Antibody variants against the Arthrobacter ATP synthase F subunit

The antibody Fv covers one helix of the Arthrobacter ATP synthase F subunit, the loop that follows it and a neighbouring strand. Each effect on binding reported here, like each structure, comes from computation rather than experiment. Numbering is sequential along each chain.

Target: MSSADVNEAETGSGPGGGTGGAGTDRGTGSNGTGTVAALGEPALLQGYRLAGAVLFPASSETEIRAAWSTLPDTVAAVVLTPAAAEVLAGDLADPSAPLTVVLPR

Starting design: VH: QVQLQQSGPRLVRPSQTLSLTCAISGDSITNNSVFWSWIRQSPSRGLEWLGRTFLAGQQLNDYAVSVKSRITVNPDTSRNQFTLQLNSVTPEDTALYYCARFVLSDDEFGFDYWGQGTLVTVSS VL: QSALTQPASVSGSPGQSITISCTGTSSDSSLIELVTWYQQHPDKAPKVLLYYGSKRASGVSSRFSGSKSGNTASLTISGLQAEDQADYHCSSFPRGRPGVFGGGTKLTVL

In silico complex, binder last:
């Protein structure tokens, strides 16, 4: 059960090279800068969906590791539930890991 | 039942763009639990993942380092399909190309549905 | 160039058990934790056999089992049958990077 409600550049307005057309697609892969993922138990993450984060629901240790391993490269930061952070503790120490923030208990 | 149906040319000349289409039935390209991927297979390289697209209000794409400068994967929600474009091809790009769905869940993980394959030859 | 190494070929006789190895690089034990195994018969697309190292995909015979030790994941096929003659691929998705495949193993049933 993966949630992928990404923050669409909810403005729909195209920043792109100044052509400014409605419907201009901003998400050309290179525009993934600033995408935030939220990973962990779904009940704890629902507010982040409304804030535009891409949800990766995962409750079991295996699901948490699988979700972490499949995160898109364009994800700049990950909000983790406390349980997910405990499972991923070794991975978070890796200098190549994305920036993470652990939710308060 | 999910089916992936591929289409596109089988012969492409060096330096041109290889373009393939994968039409999806039995699922939606906007399914936020799966990634839509392209994989190729050749005798010299085996199976090689090329890239994927993931839609959830925003398009999130990832590409293999080996092709990242030349590849684009584009979803088309109105036609329920996604495309591969690989620019500036060389004979090293000759391969059997597959589109595939990647599923992530506790009960399933991996490329569970594949298109029929398209053998693309890059030659003068 | 693959981070996952498989033997090029293995063989066995009907009724025997055989094992195909998939060895990752030494620094990341999670690489082999999420290994997925595919079976590919000639002229067909790959089919998922095992995922998360050892869970069988729907409809896959219990003759196929998976394990890991150290930096090596293994696929074991017991009670080998002629229909098991195929190519076998391991794959993984290391830490948000693009998926990788091993080089593949051709299984011959003698």
């Amino acid at each position: 059960m993966s949630s992928a409600d990404v923050n669409e550049a909810e403005t729909g307005s195209g920043p792109g090279g100044g052509t400014g057309g409605a419907g201009t697609d901003r998400g050309t892969g290179s525009n993934g800068t600033g995408t935030v993922a939220a990973l962990g138990e779904p009940a704890l993450l629902q507010g982040y969906r409304l804030a535009g984060a891409v949800l990766f629901p995962a409750s079991s240790e295996t699901e948490i590791r699988a979700a972490w391993s499949t995160l898109p490269d364009t994800v700049a930061a990950v909000v983790l539930t406390p349980a997910a952070a405990e499972v991923l503790a070794g991975d978070l120490a890796d200098p190549s890991a994305p920036l993470t923030v652990v939710l308060p208990r | 039942q999910v089916q992936l149906q591929q289409s596109g040319p089988r012969l492409v000349r060096p330096s041109q763009t290889l373009s393939l289409t994968c039409a999806i039935s039995g699922d939606s390209i906007t399914n936020n639990s799966v990634f839509w991927s392209w994989i190729r297979q050749s005798p010299s390289r085996g199976l090689e993942w090329l890239g994927r697209t993931f839609l959830a209000g925003q398009q999130l794409n990832d590409y293999a380092v080996s092709v990242k400068s030349r590849i684009t994967v584009n979803p088309d929600t109105s036609r329920n399909q996604f495309t591969l474009q690989l620019n500036s091809v060389t004979p090293e790009d000759t391969a059997l190309y597959y589109c595939a769905r990647f599923v992530l869940s506790d009960d399933e993980f991996g490329f569970d549905y594949w298109g029929q394959g398209t053998l693309v030859t890059v030659s003068s | 160039q693959s981070a996952l190494t498989q033997p090029a070929s293995v063989s066995g006789s009907p009724g025997q058990s055989i094992t195909i190895s998939c060895t990752g690089t030494s620094s990341d034990s999670s690489l082999i934790e999420l290994v997925t195994w595919y079976q590919q018969h000639p002229d067909k697309a790959p089919k998922v056999l095992l995922y998360y190292g050892s869970k069988r995909a729907s409809g896959v015979s219990s003759r196929f089992s998976g394990s890991k030790s150290g930096n090596t994941a293994s696929l074991t096929i017991s009670g080998l049958q002629a229909e098991d003659q195929a190519d076998y691929h391991c794959s993984s998705f290391p830490r948000g990077r693009p998926g990788v495949f091993g080089g593949g193993t051709k299984l011959t049933v003698l």

The target helix spans T62 to T70, the loop carries P72 and D73, and the strand runs from V54 to F56. Binder residues are labelled heavy-chain or light-chain. Each variant is built on the running best, initially the starting design.

1. Heavy-chain G57→Y replaces a CDR-H2 glycine that grazes target V6 and E8. Taken alone, this variant is predicted to bind far less tightly than the running best. No reliable pose emerges; the loop may lack room for a ring or need glycine's flexibility.

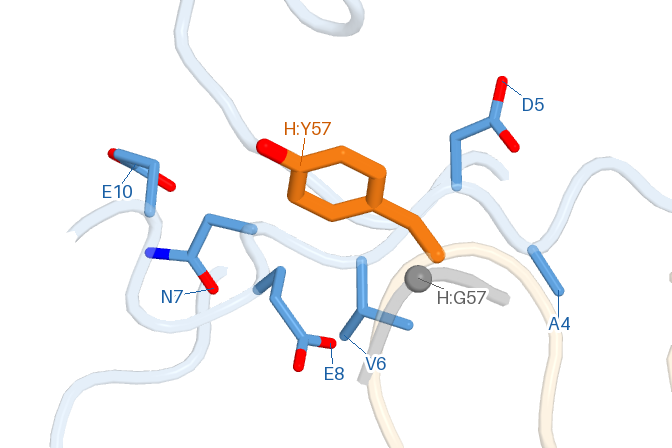
Heavy-chain G57→Y near target V6 and E8, with the old residue gray, the new one orange and the target blue. Dashes in these pictures mark polar contacts in a single prediction; the text counts only contacts that most of the models share.

2. Light-chain L34→F changes a CDR-L1 leucine resting on target A66. Following this mutation, the modelled complex is much more stable, and the variant becomes the running best. The ring spans target R65, A66 and S69. The pose also shifts, and heavy-chain A56 forms a backbone hydrogen bond with target L55, so the gain may reflect repositioning as well as broader packing.

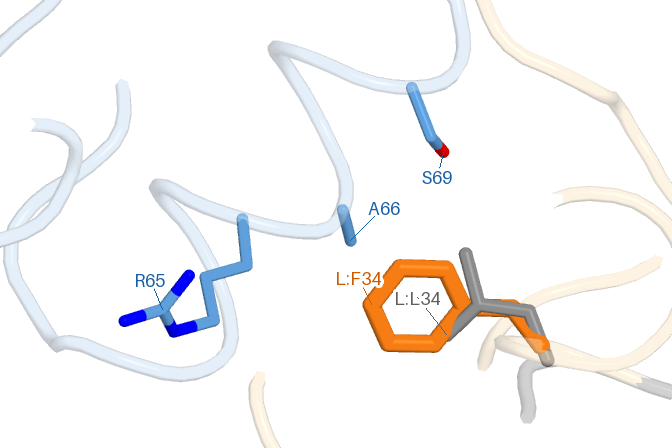
Light-chain L34→F beside target R65, A66 and S69.

3. Light-chain R95→N shortens a CDR-L3 arginine that lies against target W68 and hydrogen-bonds to target S96. The computed verdict is strongly detrimental. The variant cannot be placed with confidence, but asparagine is probably too short to supply both contacts.

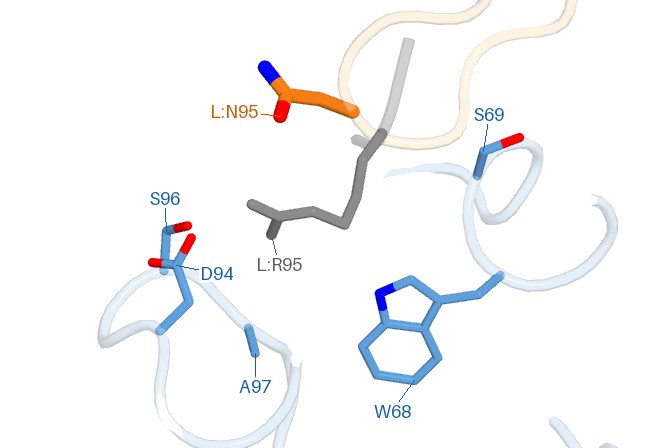
Light-chain R95→N near target W68, D94 and S96.

4. Heavy-chain F35→M/G57→E alters a CDR-H1 ring touching target F56 and T70, and the glycine now skimming target R49, A53 and L55. With both mutations, the modelled complex seems more loosely bound. Methionine meets target M1 instead, and glutamate forms a salt bridge with target R49. Backbone hydrogen bonds to target A53 and L55 disappear, perhaps outweighing that bridge, though neither mutation is isolated.

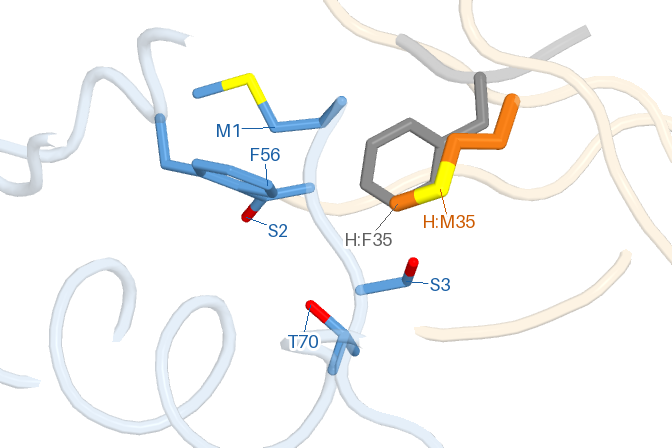
Heavy-chain F35→M with target M1, F56 and T70.

5. Heavy-chain S33→R/F35→L replaces a serine that brushes target P57 and the same ring on target F56 and T70. Judged against the running best, the predicted hold is much looser. Arginine lies against target P57 and forms a salt bridge with target E63, but leucine finds no lasting contact, and the same backbone bonds are lost. Losing the ring may matter, although the arginine could also contribute.

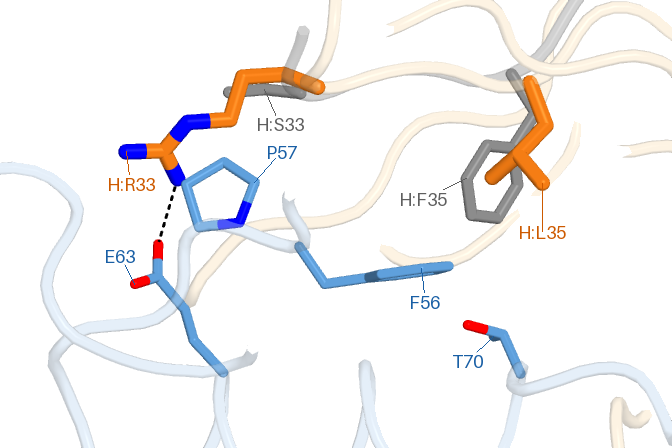
Heavy-chain S33→R/F35→L with target F56, P57, E63 and T70.

6. Heavy-chain N61→D/light-chain G96→N changes an asparagine without a persistent target contact and a glycine whose backbone hydrogen-bonds to that of target L71. The pair is predicted to be unfavorable for binding. The aspartate likewise finds no partner, while light-chain N96 touches target D73 in place of the backbone bond. That exchange may be costly, but the two effects cannot be separated.

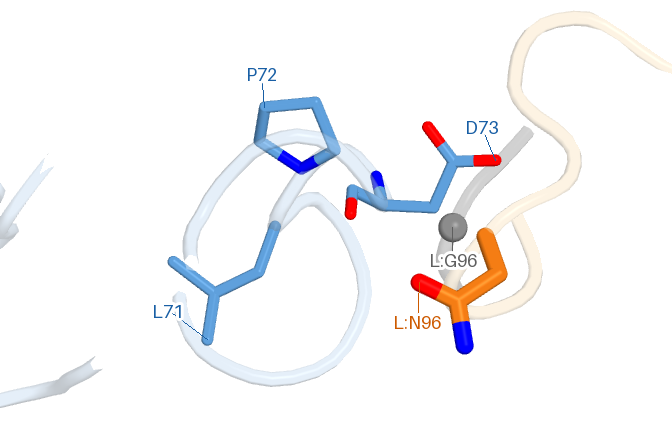
Light-chain G96→N beside target L71, P72 and D73.

7. Heavy-chain F102→M replaces a CDR-H3 ring in marginal contact with target T70. On its own, the variant is expected to bind far less tightly than the running best. Its pose is uncertain, and so small a contact does not explain the loss; the ring may support the loop's shape.

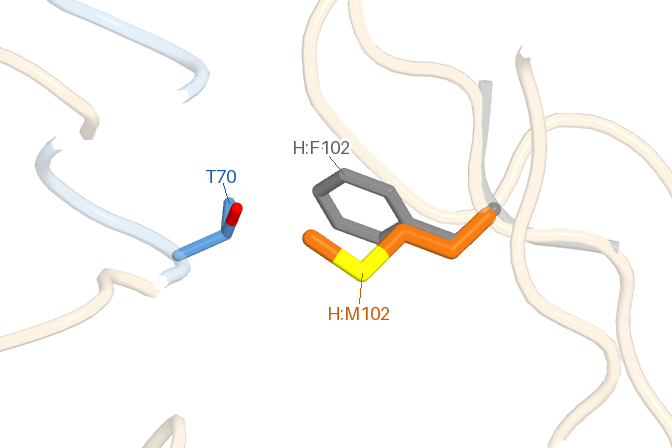
Heavy-chain F102→M near target T70.

8. Heavy-chain Q58→I changes a CDR-H2 glutamine that contacts target G52 and A53, sharing a backbone hydrogen bond with the latter. Following the mutation, the computed complex is less stable. Isoleucine rests on target V54, and the bonds to target A53 and L55 are gone. Its branched side chain may disturb the loop's alignment with the strand.

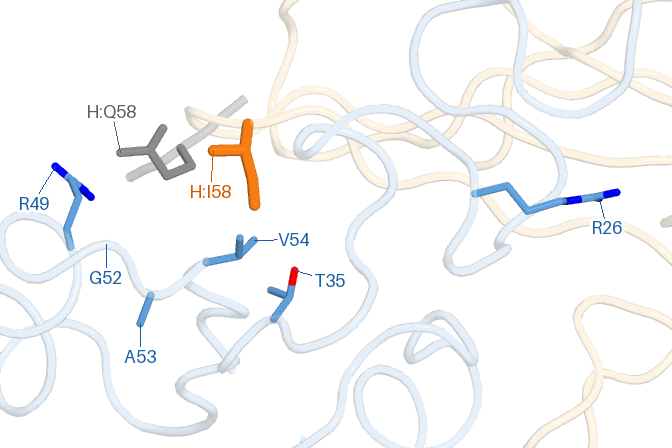
Heavy-chain Q58→I with target G52, A53 and V54.

9. Heavy-chain L104→N replaces a CDR-H3 leucine packed against target E63, A66 and A67. The predicted effect is severely detrimental. No dependable pose results, but a polar amide probably suits the two alanines poorly, since their methyl groups offer it no hydrogen bonds.

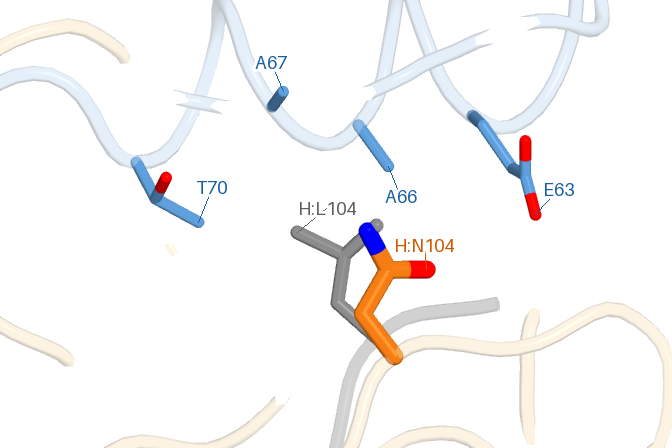
Heavy-chain L104→N against target E63, A66 and A67.

10. Heavy-chain A56→R/L104→N combines that mutation with a change to the CDR-H2 alanine that touches target L55 and bonds to its backbone. With both, the complex seems far more loosely bound in the prediction. The pose is again unresolved. Heavy-chain L104→N alone could account for this, so little can be inferred about the arginine.

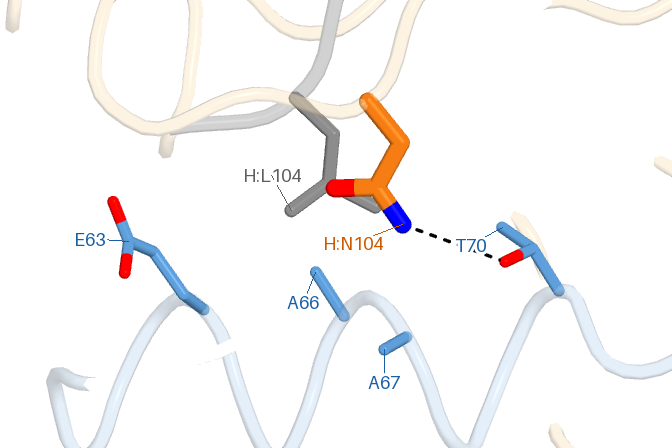
Heavy-chain L104→N with target E63, A66, A67 and T70.

11. Heavy-chain D106→Y removes a CDR-H3 aspartate that hydrogen-bonds to target S60 and sits against the like-charged target E63. Compared with the running best, the predicted hold is far looser. No trustworthy pose is found. The lost hydrogen bond and added bulk may outweigh any relief of repulsion.

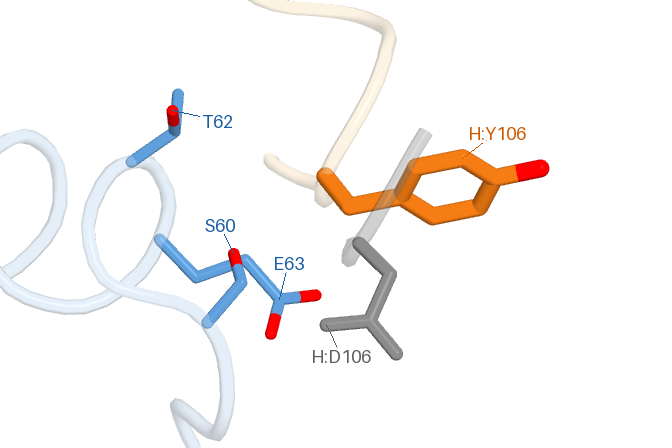
Heavy-chain D106→Y near target S60, T62 and E63.

12. Heavy-chain F35→H/L104→V changes the ring on target F56 and T70 and the leucine on target E63, A66 and A67. The pair is predicted to be favorable for binding, and both mutations join the running best. In a shifted pose, histidine rests on target T70 and valine on target A66, while the backbone bond to target L55 is lost. These reduced contacts do not explain the gain. Smaller side chains that keep a ring and a nonpolar surface may seat better, but neither can be credited alone.

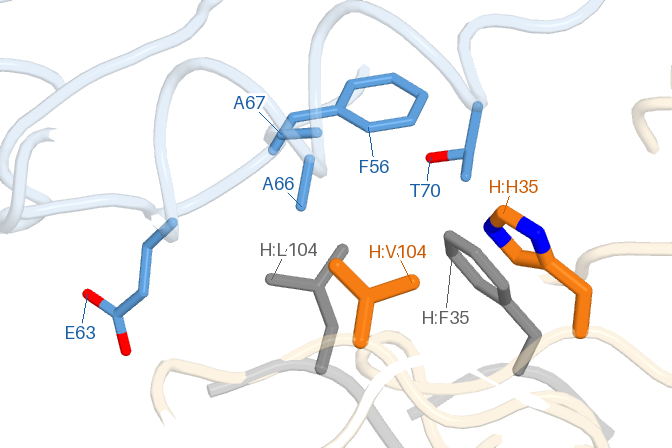
Heavy-chain F35→H/L104→V with target F56, A66 and T70.

13. Light-chain Y52→I replaces a CDR-L2 tyrosine lying on target T62 and A66. Taken alone, this variant is predicted to bind much less tightly than the running best. Isoleucine scarcely reaches target T62, and light-chain R95 loses hydrogen bonds to target S69 and S96 as the pose moves. The longer aromatic side chain probably braces the start of the helix.

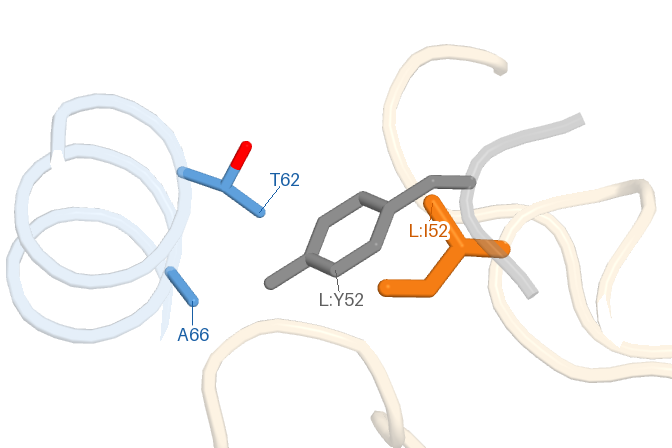
Light-chain Y52→I beside target T62 and A66.

14. Heavy-chain L60→I/light-chain F93→M alters a leucine contacting target T35, V54 and P72, and a phenylalanine that touches target T70 and hydrogen-bonds through its backbone to target S69. Following these mutations, the modelled complex is less stable. Methionine keeps the ring's contacts, whereas isoleucine loses target T35. Altered branching may fit less well, though either mutation could be responsible.

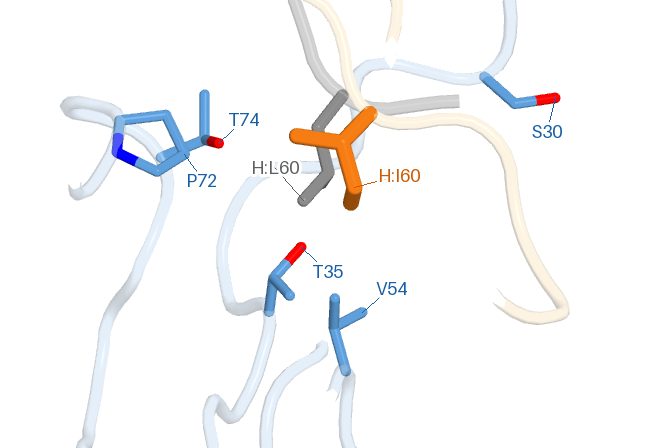
Heavy-chain L60→I with target T35, V54 and P72.

15. Heavy-chain R52→F replaces a CDR-H2 arginine that hydrogen-bonds to the backbone of target T70 and leans on target P72. The computed verdict is strongly detrimental. Phenylalanine retains the proline contact but cannot donate the hydrogen bond, which likely accounts for the loss.

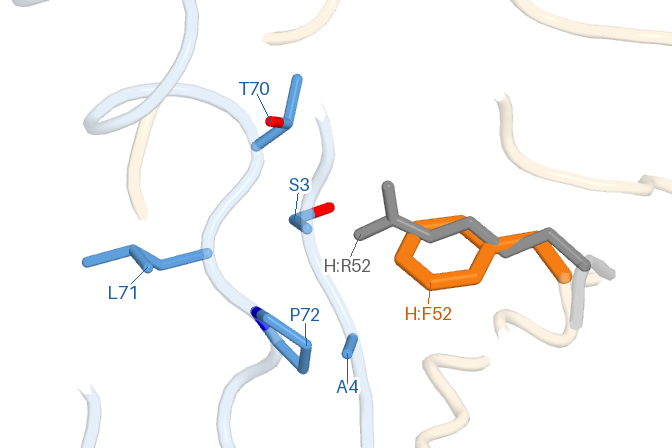
Heavy-chain R52→F near target T70, L71 and P72.

16. Light-chain F34→L restores the starting leucine where the ring now contacts target R65 and A66. The predicted hold is neither appreciably firmer nor looser, and the running best keeps phenylalanine. Leucine only skims target R65, A66 and S69. The ring's earlier advantage therefore seems to depend on the pose, which has since shifted with heavy-chain F35→H/L104→V.

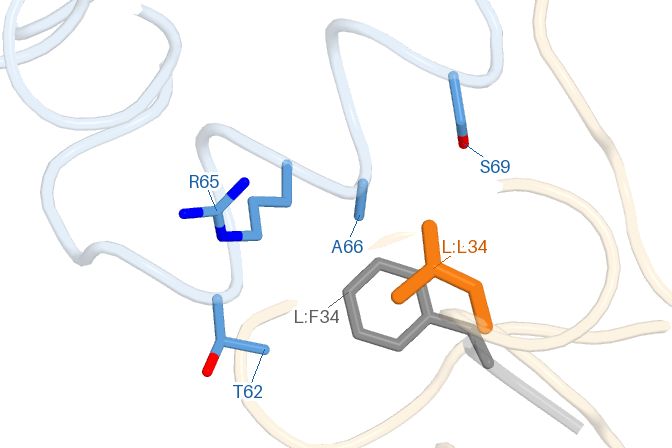
Light-chain F34→L beside target R65, A66 and S69.

17. Heavy-chain A56→R lengthens an alanine that now only brushes target V54. The mutation is predicted to be favorable for binding and is carried forward. Arginine packs against target V54, which heavy-chain L60 releases, and heavy-chain F54 gains contact with target P72. With no new salt bridge, the benefit probably comes from packing by arginine's long aliphatic stem.

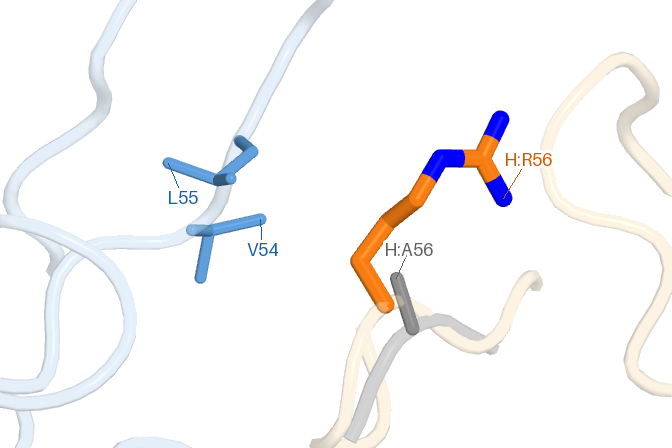
Heavy-chain A56→R beside target V54 and L55.

18. Heavy-chain F54→Y adds a hydroxyl to a CDR-H2 ring contacting target F56 and P72. By itself, the variant is expected to bind far less tightly than the running best. Tyrosine keeps both contacts, but the pose shifts and light-chain R95 loses interactions with target D94, S96 and P98. Accommodating the hydroxyl in a nonpolar patch may displace the binder.

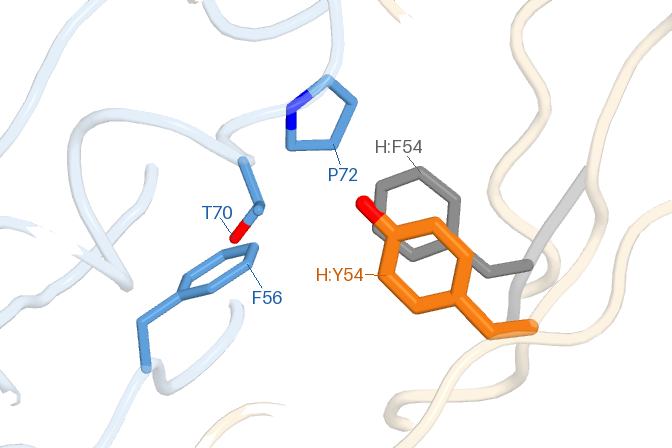
Heavy-chain F54→Y with target F56, T70 and P72.

The best design overall is variant 17, which carries heavy-chain F35→H/A56→R/L104→V and light-chain L34→F. It is predicted to bind far better than the starting design, with a confidently modelled interface.

Final design: VH: QVQLQQSGPRLVRPSQTLSLTCAISGDSITNNSVHWSWIRQSPSRGLEWLGRTFLRGQQLNDYAVSVKSRITVNPDTSRNQFTLQLNSVTPEDTALYYCARFVVSDDEFGFDYWGQGTLVTVSS VL: QSALTQPASVSGSPGQSITISCTGTSSDSSLIEFVTWYQQHPDKAPKVLLYYGSKRASGVSSRFSGSKSGNTASLTISGLQAEDQADYHCSSFPRGRPGVFGGGTKLTVL

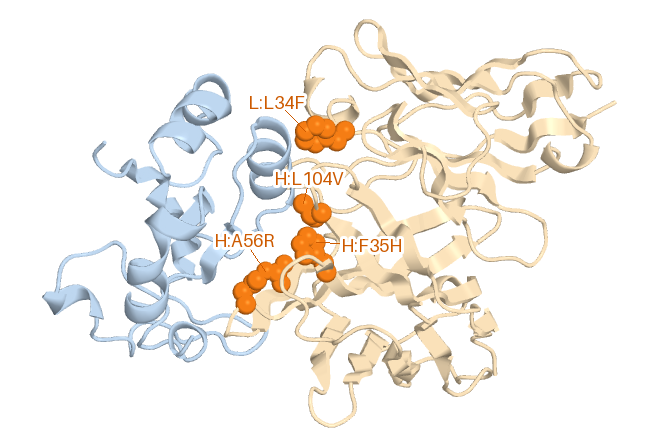
The final complex, with the target pale blue, the binder pale orange and side chains that differ from the start as orange spheres.

The predictions favor nonpolar and aromatic cover along the target helix: heavy-chain V104 and F109 on target A66, heavy-chain H35 and light-chain F93 on target T70, and light-chain Y52 on target T62. Light-chain position 34 takes phenylalanine, although leucine does about as well in the later pose. Across target V54, F56 and P72, they favor packing by heavy-chain F54, R56 and L60.

The favored polar contacts come from heavy-chain R52 to the backbone of target T70, heavy-chain D106 to target S60, and light-chain R95 to target D94 and S96. Salt bridges from light-chain E33 to target R65 and heavy-chain K68 to target D73 are present but untested. In the heavy chain, the predictions argue against an amide at 104, tyrosine at 54, 57 or 106, isoleucine at 58 and methionine at 102. They also disfavor giving up the reach of light-chain Y52 or the hydrogen bonds of heavy-chain R52 and light-chain R95.